User: The target is ribonuclease E inhibitor RraB from Pyxidicoccus.

Target sequence: MSGKAGSDSTPAVVAEALALRELLQSTANPSTPHCFQHYLYFPSRDVGTAVAQQLQARGFTVESRLGADGVNWLVLASHHLPLEPRIVEAARSSLEQLAREHGGEYDGWEAAPVTE

Starting minibinder: QPLSIRVELRRLTASSLAEARAQLRAEGVDVSALDAGRYGDVIDVTATLIEVRNLATGEELTAVAFKIRYRDADGREQTRYVFLSLPAARRLRR

In silico complex, binder last:
């Protein structure tokens, strides 16, 4: 109870839910799956490469490279999700936990409708 | 059950990413990670500044949600949504 209530009330969950409501109100294609690209950063190439391999095994399309700051290692993980707040929140929460478990940080996502 | 969540929203509109970033900077928010060159010819940007505070725990977060309409190299209109969570320190400190 307390753990789930705490995670449901976190500022990140609330902020993301609000962002998704804005998206749903303005999109012409609310029922279309969207390609979500998630930004994870890690302190080293070895850690980032290991995480990228885990995500590839889970079905993500993954880019793994030195980030633009020249210091942090970027893992950019893409997959398709419906625009459903609970599903997007679960994906973010899972990736944020994975980043934290490996000493990294989750910075956010980009999304665009799948156009095929 | 969070009975003490405070949310503040501020919506900004702009005709370019440079303008949107300048407006956010005037609000004390730096989104320098958002590369203006990535989106081609920007038609408009809606940026929603989101500030959330859990008054029971003291946790807080500043985030920005963007809707970016732009024309790609083929002249087709595209839309991209961006959600960036920011450390509270960037919002509240210099």
């Amino acid at each position: 109870m307390s753990g789930k209530a705490g995670s449901d009330s976190t500022p990140a969950v609330v902020a993301e839910a609000l962002a998704l409501r804005e998206l749903l109100q303005s999109t012409a294609n609310p029922s279309t799956p969207h390609c979500f690209q998630h930004y994870l950063y890690f302190p080293s190439r070895d850690v980032g490469t290991a995480v990228a391999q885990q995500l590839q095994a889970r079905g993500f399309t993954v880019e793994s490279r030195l980030g633009a700051d020249g210091v942090n290692w970027l893992v950019l993980a893409s997959h398709h999700l419906p625009l459903e707040p609970r599903i997007v929140e679960a994906a973010r929460s899972s990736l944020e936990q994975l980043a934290r478990e490996h000493g990294g940080e989750y910075d956010g996502w980009e999304a665009a409708p799948v156009t095929e | 059950q969070p009975l003490s969540i405070r949310v503040e929203l501020r919506r900004l509109t702009a005709s370019s990413l440079a303008e949107a970033r300048a407006q956010l900077r005037a609000e004390g928010v730096d989104v320098s990670a958002l590369d203006a060159g990535r989106y081609g010819d920007v038609i408009d940007v809606t940026a929603t500044l989101i500030e959330v505070r859990n008054l029971a725990t003291g946790e807080e977060l500043t985030a920005v949600a963007f809707k970016i309409r732009y024309r790609d190299a083929d002249g087709r209109e595209q839309t991209r949504y961006v959600f960036l969570s920011l450390p509270a320190a960037r919002r509240l400190r210099r």

Advisor: All structures and binding changes here are computed predictions, with no measurement to confirm them.

User: What happens on mutating binder valine 52 to isoleucine?

Advisor: Predicted binding is reduced, so the starting design remains the baseline. Val52, on the binder's second strand, rests against the target's helical residues Pro11, Val14 and Ala15. Isoleucine meets the same partners, so the contacts alone do not explain the loss, though its extra carbon may fit poorly.

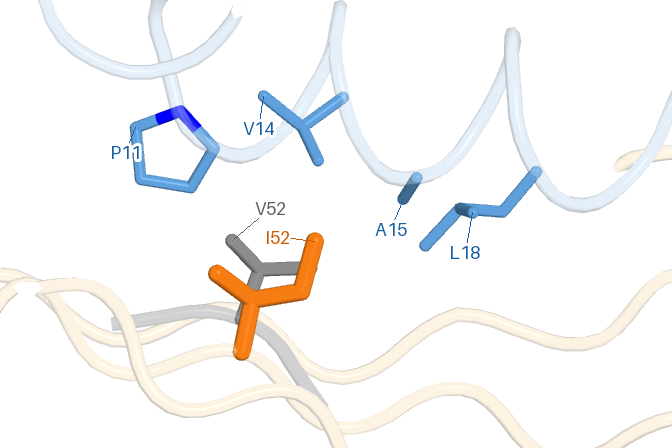
Valine 52 (gray) to isoleucine (orange), with target Pro11, Val14, Ala15 and Leu18 in blue. Throughout, dashed lines are the polar contacts of just the one model drawn; a bond that most other predictions lack is treated as absent in the text.

User: And binder phenylalanine 83 to asparagine?

Advisor: It underperforms in silico and is dropped. Phe83, on the fourth strand, lies against target Ala15, Glu16, Ala19 and Trp109, and its backbone hydrogen-bonds to that of Trp109. The asparagine variant cannot be placed reliably, but a small polar side chain probably suits this largely nonpolar patch poorly.

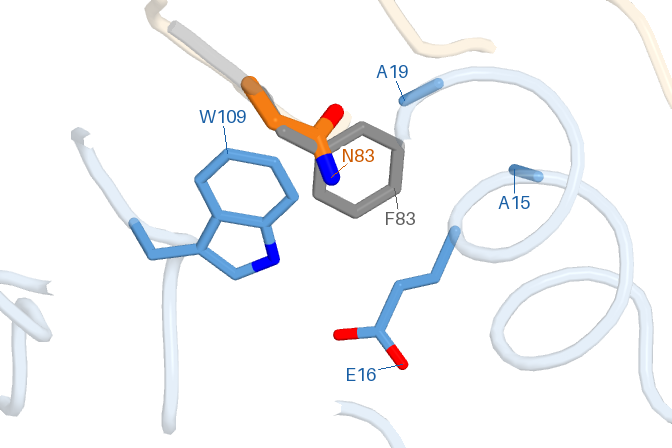
Phenylalanine 83 to asparagine, with target Ala15, Glu16, Ala19 and Trp109.

User: What about phenylalanine 83 to leucine?

Advisor: Predicted binding is essentially unchanged, and Phe83 stays. Leucine keeps the backbone bond and touches target Glu16, Ala19 and Trp109, giving up Ala15, while some neighboring contacts shift. An aromatic ring appears dispensable here.

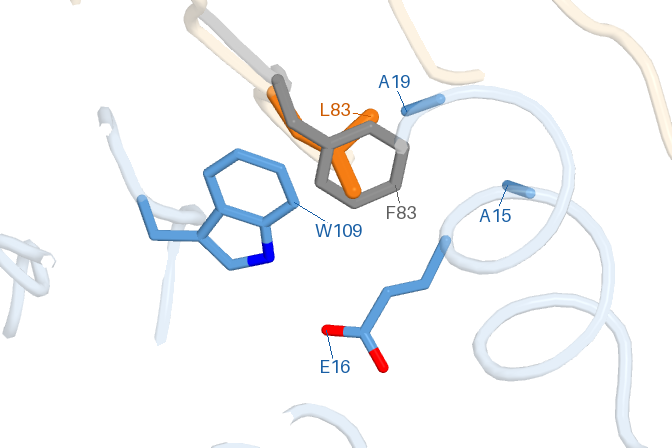
Phenylalanine 83 to leucine, with target Ala15, Glu16, Ala19 and Trp109.

User: How does binder arginine 80 to lysine fare?

Advisor: Predicted affinity is about the same, so Arg80 remains. At this fourth-strand position, lysine preserves the salt bridge to target Glu110 but loses the hydrogen bond to Gln37. The positive charge may matter more than that bond.

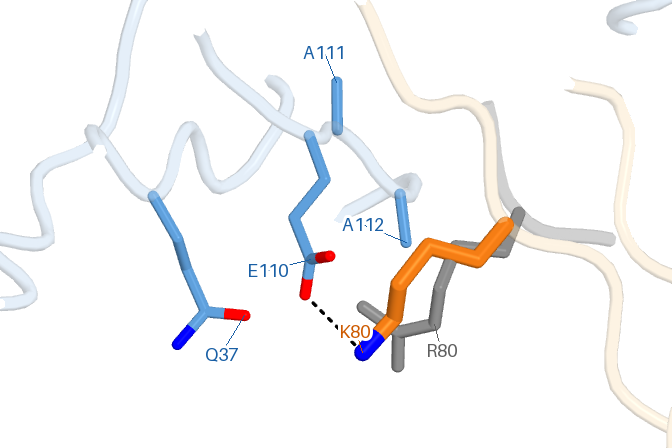
Arginine 80 to lysine, with target Gln37, Glu110, Ala111 and Ala112.

User: What does binder leucine 84 to arginine do?

Advisor: Predicted affinity is higher, and this variant becomes the baseline. Leu84, also on the fourth strand, only grazes target Asp107. Arginine forms a salt bridge with that aspartate and a hydrogen bond to its backbone, which likely explains the gain, since a leucine side chain can do neither.

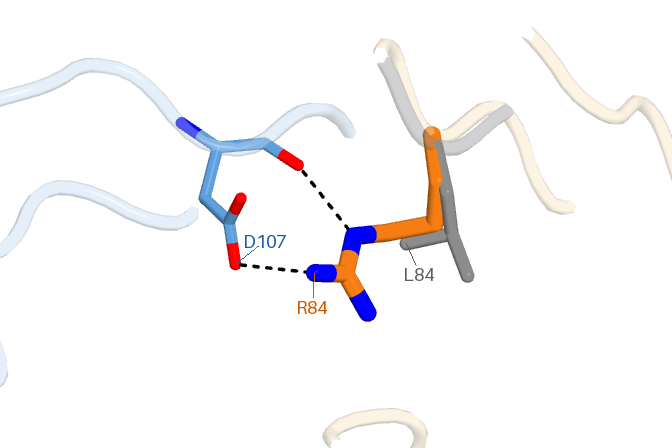
Leucine 84 to arginine, with target Asp107.

User: And binder phenylalanine 83 to isoleucine?

Advisor: Predicted binding is sharply reduced, so Phe83 is retained. Isoleucine keeps the backbone bond and the contacts with target Ala19 and Trp109, but trades Ala15 and Glu16 for Leu20 and Leu23. Since leucine is tolerated, being hydrophobic seems insufficient. Isoleucine branches right beside the backbone, which may put its bulk in an awkward place.

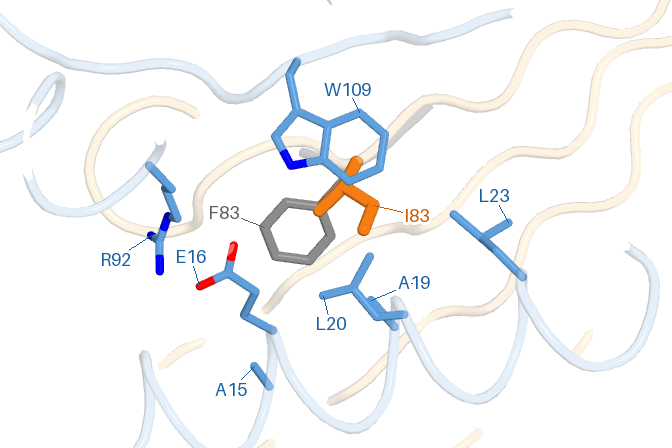
Phenylalanine 83 to isoleucine, with target residues including Ala15, Glu16, Ala19, Leu20, Leu23 and Trp109.

User: What comes of binder alanine 65 to tyrosine?

Advisor: It outperforms the baseline by a wide margin in silico and is carried forward. Ala65, on the third strand, reaches only target Ala19. Tyrosine extends along the target helix over Ala19, Glu22 and Leu23, and hydrogen-bonds to the Leu23 backbone. The ring plausibly fills space that alanine leaves empty. Elsewhere, binder Ile5 meets target Val14, while binder Arg38 comes near the like-charged target Arg65.

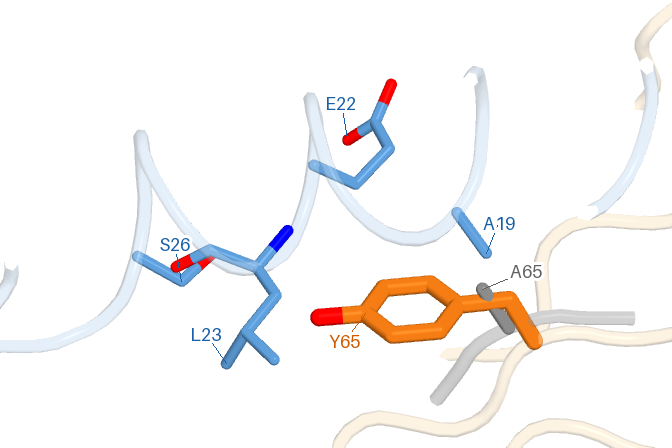
Alanine 65 to tyrosine, with target Ala19, Glu22, Leu23 and Ser26.

User: How about binder alanine 36 to leucine?

Advisor: Predicted binding is improved, and the mutation joins the baseline. Ala36 sits in a loop with no stable target contact, and leucine merely brushes target Tyr39, so the benefit may come from the loop rearranging. Binder Ala33 now meets target Asp69, and binder Asp35 lies against target Tyr39 and hydrogen-bonds to Tyr41. Binder Arg38 loses its hydrogen bonds to target Gln37 and Tyr39, but also escapes the positive charge of target Arg65.

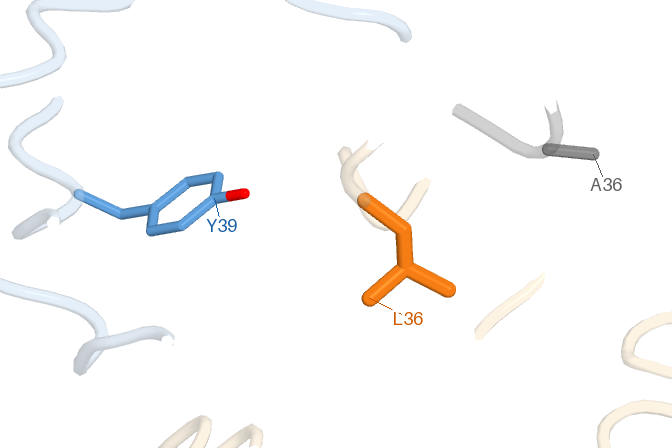
Alanine 36 to leucine near target Tyr39, with the old binder overlaid on the new pose.

User: What happens with binder glutamate 60 to isoleucine?

Advisor: The variant performs much like the baseline in silico and is not kept. Glu60, on the third strand, just skims target Pro11, and isoleucine makes no lasting contact, so there seems little to gain or lose.

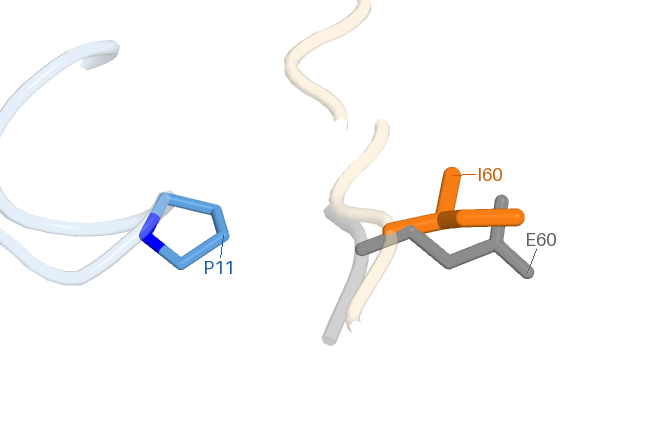
Glutamate 60 to isoleucine, with target Pro11.

User: And the step from binder tyrosine 81 to arginine?

Advisor: Predicted affinity is similar, and Tyr81 stays. Both residues, on the fourth strand, touch target Leu23 and Thr27 and pair with the Ala111 backbone. Arginine adds hydrogen bonding to target Ser26. However, binder Arg11 loses its salt bridge to target Glu22, and binder Tyr65 exchanges its Leu23 contacts for a hydrogen bond to Glu22. These changes may cancel out.

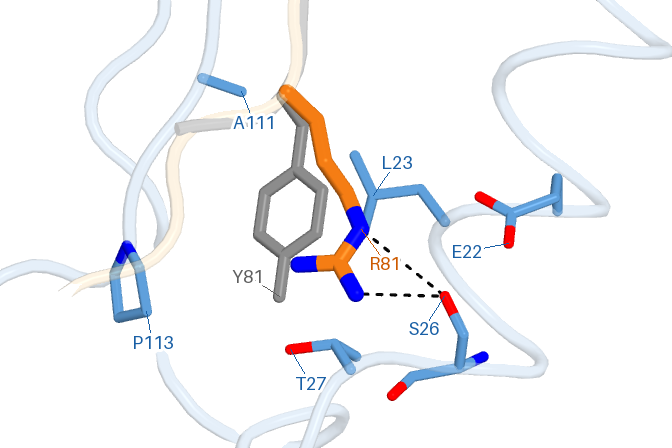
Tyrosine 81 to arginine, with target Glu22, Leu23, Ser26, Thr27, Ala111 and Pro113.

User: What about binder arginine 11 to asparagine?

Advisor: This leaves predicted binding about unchanged, and the baseline stands. Arg11, on the first strand, forms a salt bridge with target Glu22, whereas the shorter asparagine has no consistent partner. The pair may contribute little, as is common when water competes for the charges.

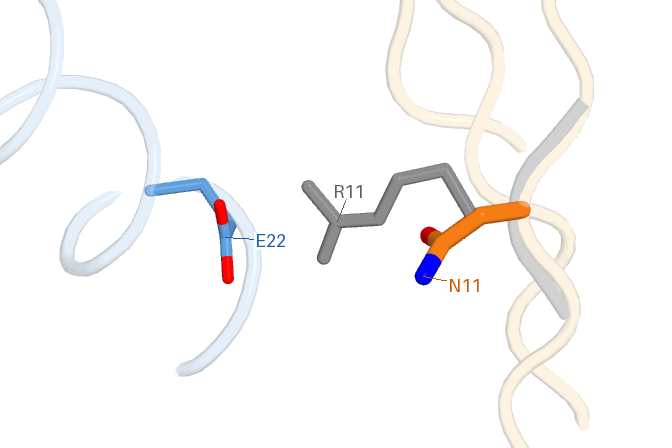
Arginine 11 to asparagine, with target Glu22.

User: How does binder arginine 91 to histidine compare?

Advisor: It is roughly level with the baseline in silico, so Arg91 remains. The arginine, in the binder's second helix, makes a salt bridge with target Glu105, which histidine hardly reaches. This charge pair also looks dispensable.

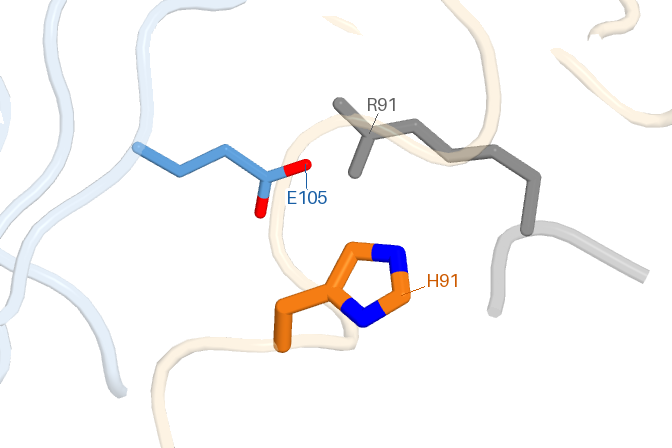
Arginine 91 to histidine near target Glu105, with the old binder overlaid on the new pose.

User: And binder isoleucine 5 to valine?

Advisor: Predicted affinity is effectively unchanged, and Ile5 is kept. Either side chain on the first strand contacts target Ser9 and Val14, suggesting that the smaller one covers this spot adequately.

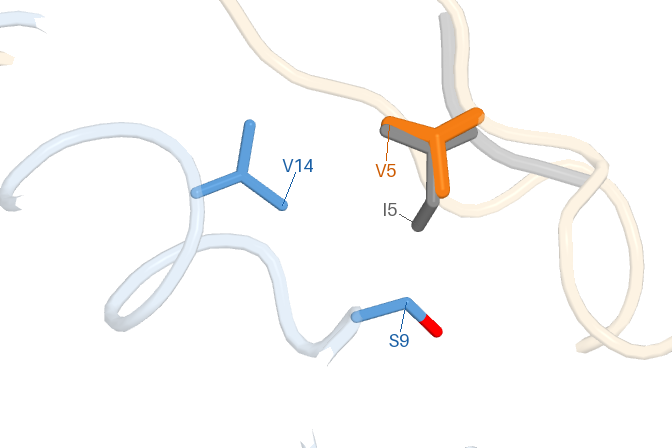
Isoleucine 5 to valine, with target Ser9 and Val14.

User: What does binder arginine 90 to glutamine do?

Advisor: Predicted binding stays about the same, as does the baseline sequence, which keeps Arg90. Neither residue engages the target steadily from the second helix. Elsewhere, the backbone of binder Gly37 gains a hydrogen bond to target Glu110 and binder Arg84 loses its packing against Asp107, with no evident net effect.

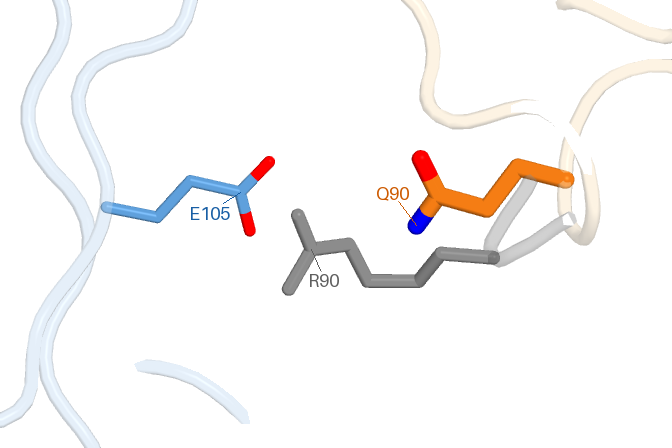
Arginine 90 to glutamine, with target Glu105.

User: How about binder glutamate 60 to aspartate?

Advisor: There is no clear change in predicted affinity, so Glu60 stays. Both acids make only glancing contact with target Pro11. Together with the isoleucine result, this suggests the position is peripheral to binding.

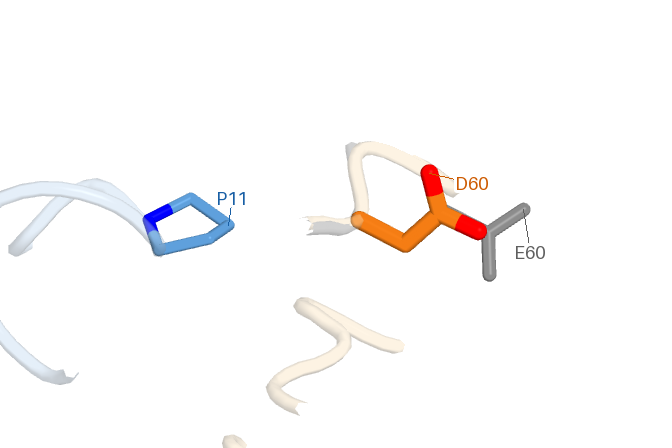
Glutamate 60 to aspartate, with target Pro11.

User: What comes of binder isoleucine 50 to leucine?

Advisor: The mutation roughly matches the baseline in silico and is set aside. Ile50, on the second strand, touches target Ala15. Leucine also reaches Leu18, and binder Phe83 picks up target Gly108, but these additions apparently count for little.

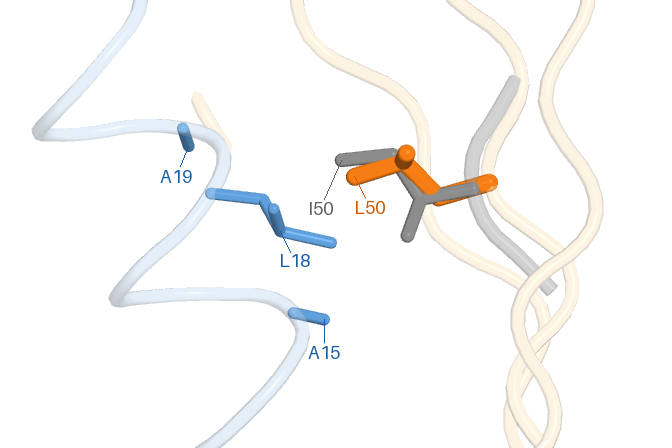
Isoleucine 50 to leucine, with target Ala15, Leu18 and Ala19.

User: And binder serine 85 to asparagine?

Advisor: Predicted binding is about unchanged, so Ser85 remains. Both residues, on the fourth strand, hydrogen-bond to target Asp107 backbone to backbone. Asparagine also leans on Asp107 and bonds to the backbone of target Tyr106. The main-chain pairing, which they share, may be what matters here.

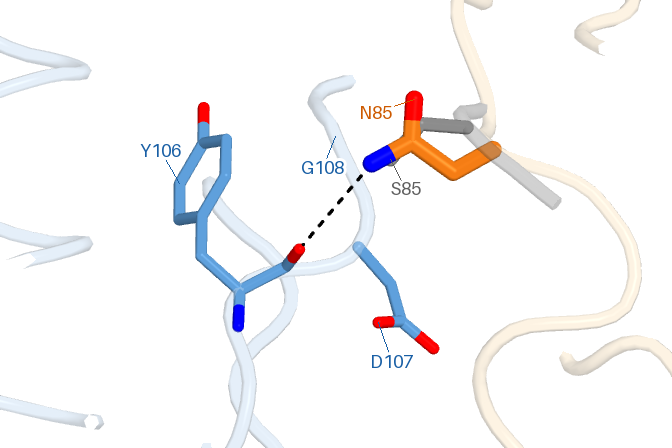
Serine 85 to asparagine, with target Tyr106, Asp107 and Gly108.

User: What happens on changing binder arginine 84 to leucine?

Advisor: Predicted affinity is lower, so Arg84 stays. In the current baseline, arginine lies against target Tyr39, Asp107 and Gly108 and hydrogen-bonds to Tyr41 and the Asp107 backbone. Leucine only skims Asp107 and Gly108, and binder Ala33 and Asp35 lose their respective contacts with target Asp69 and Tyr39. Arginine is favored even without the earlier salt bridge, which points to its reach and hydrogen bonding as likely reasons.

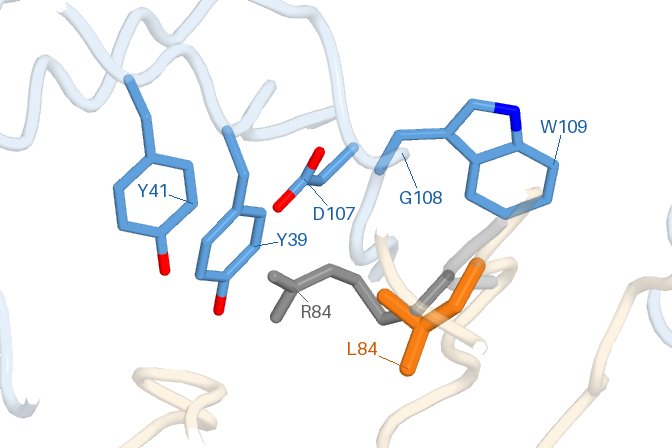
Arginine 84 to leucine, with target Tyr39, Tyr41, Asp107, Gly108 and Trp109.

User: Which design ranks highest overall?

Advisor: The one combining alanine 36 to leucine, alanine 65 to tyrosine and leucine 84 to arginine. It far outperforms the starting design in silico, and its interface is modelled with confidence.

Its sequence: QPLSIRVELRRLTASSLAEARAQLRAEGVDVSALDLGRYGDVIDVTATLIEVRNLATGEELTAVYFKIRYRDADGREQTRYVFRSLPAARRLRR

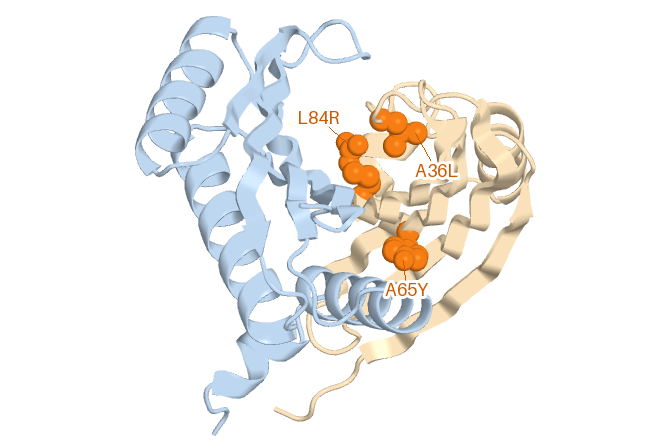
The whole complex, with the target pale blue, the binder pale orange and the side chains that differ from the start as orange spheres.

User: What does this target want from a binder?

Advisor: The predictions favor a binder strand that pairs with the target's backbone, through binder positions 81, 83 and 85 opposite target Ala111, Trp109 and Asp107, while the adjoining sheet covers the target helix.

At binder position 65, they strongly prefer tyrosine to alanine, probably because it spans target Ala19, Glu22 and Leu23. Position 83 calls for a hydrophobic side chain of suitable shape, either phenylalanine or leucine. Position 84 does better with the long, hydrogen-bonding arginine near target Asp107 and Tyr41. Valine suits position 52, and leucine at 36 appears to help indirectly, through its loop.

The choices to avoid are isoleucine at 83 above all, then asparagine at 83, isoleucine at 52 and leucine at 84. The substitutions tried at binder positions 5, 11, 50, 60, 80, 81, 85, 90 and 91 make little predicted difference, even when they add a hydrogen bond or remove a salt bridge. The predictions thus favor well-fitted side chains over the target helix and polar contacts around Asp107 more than extra contacts as such.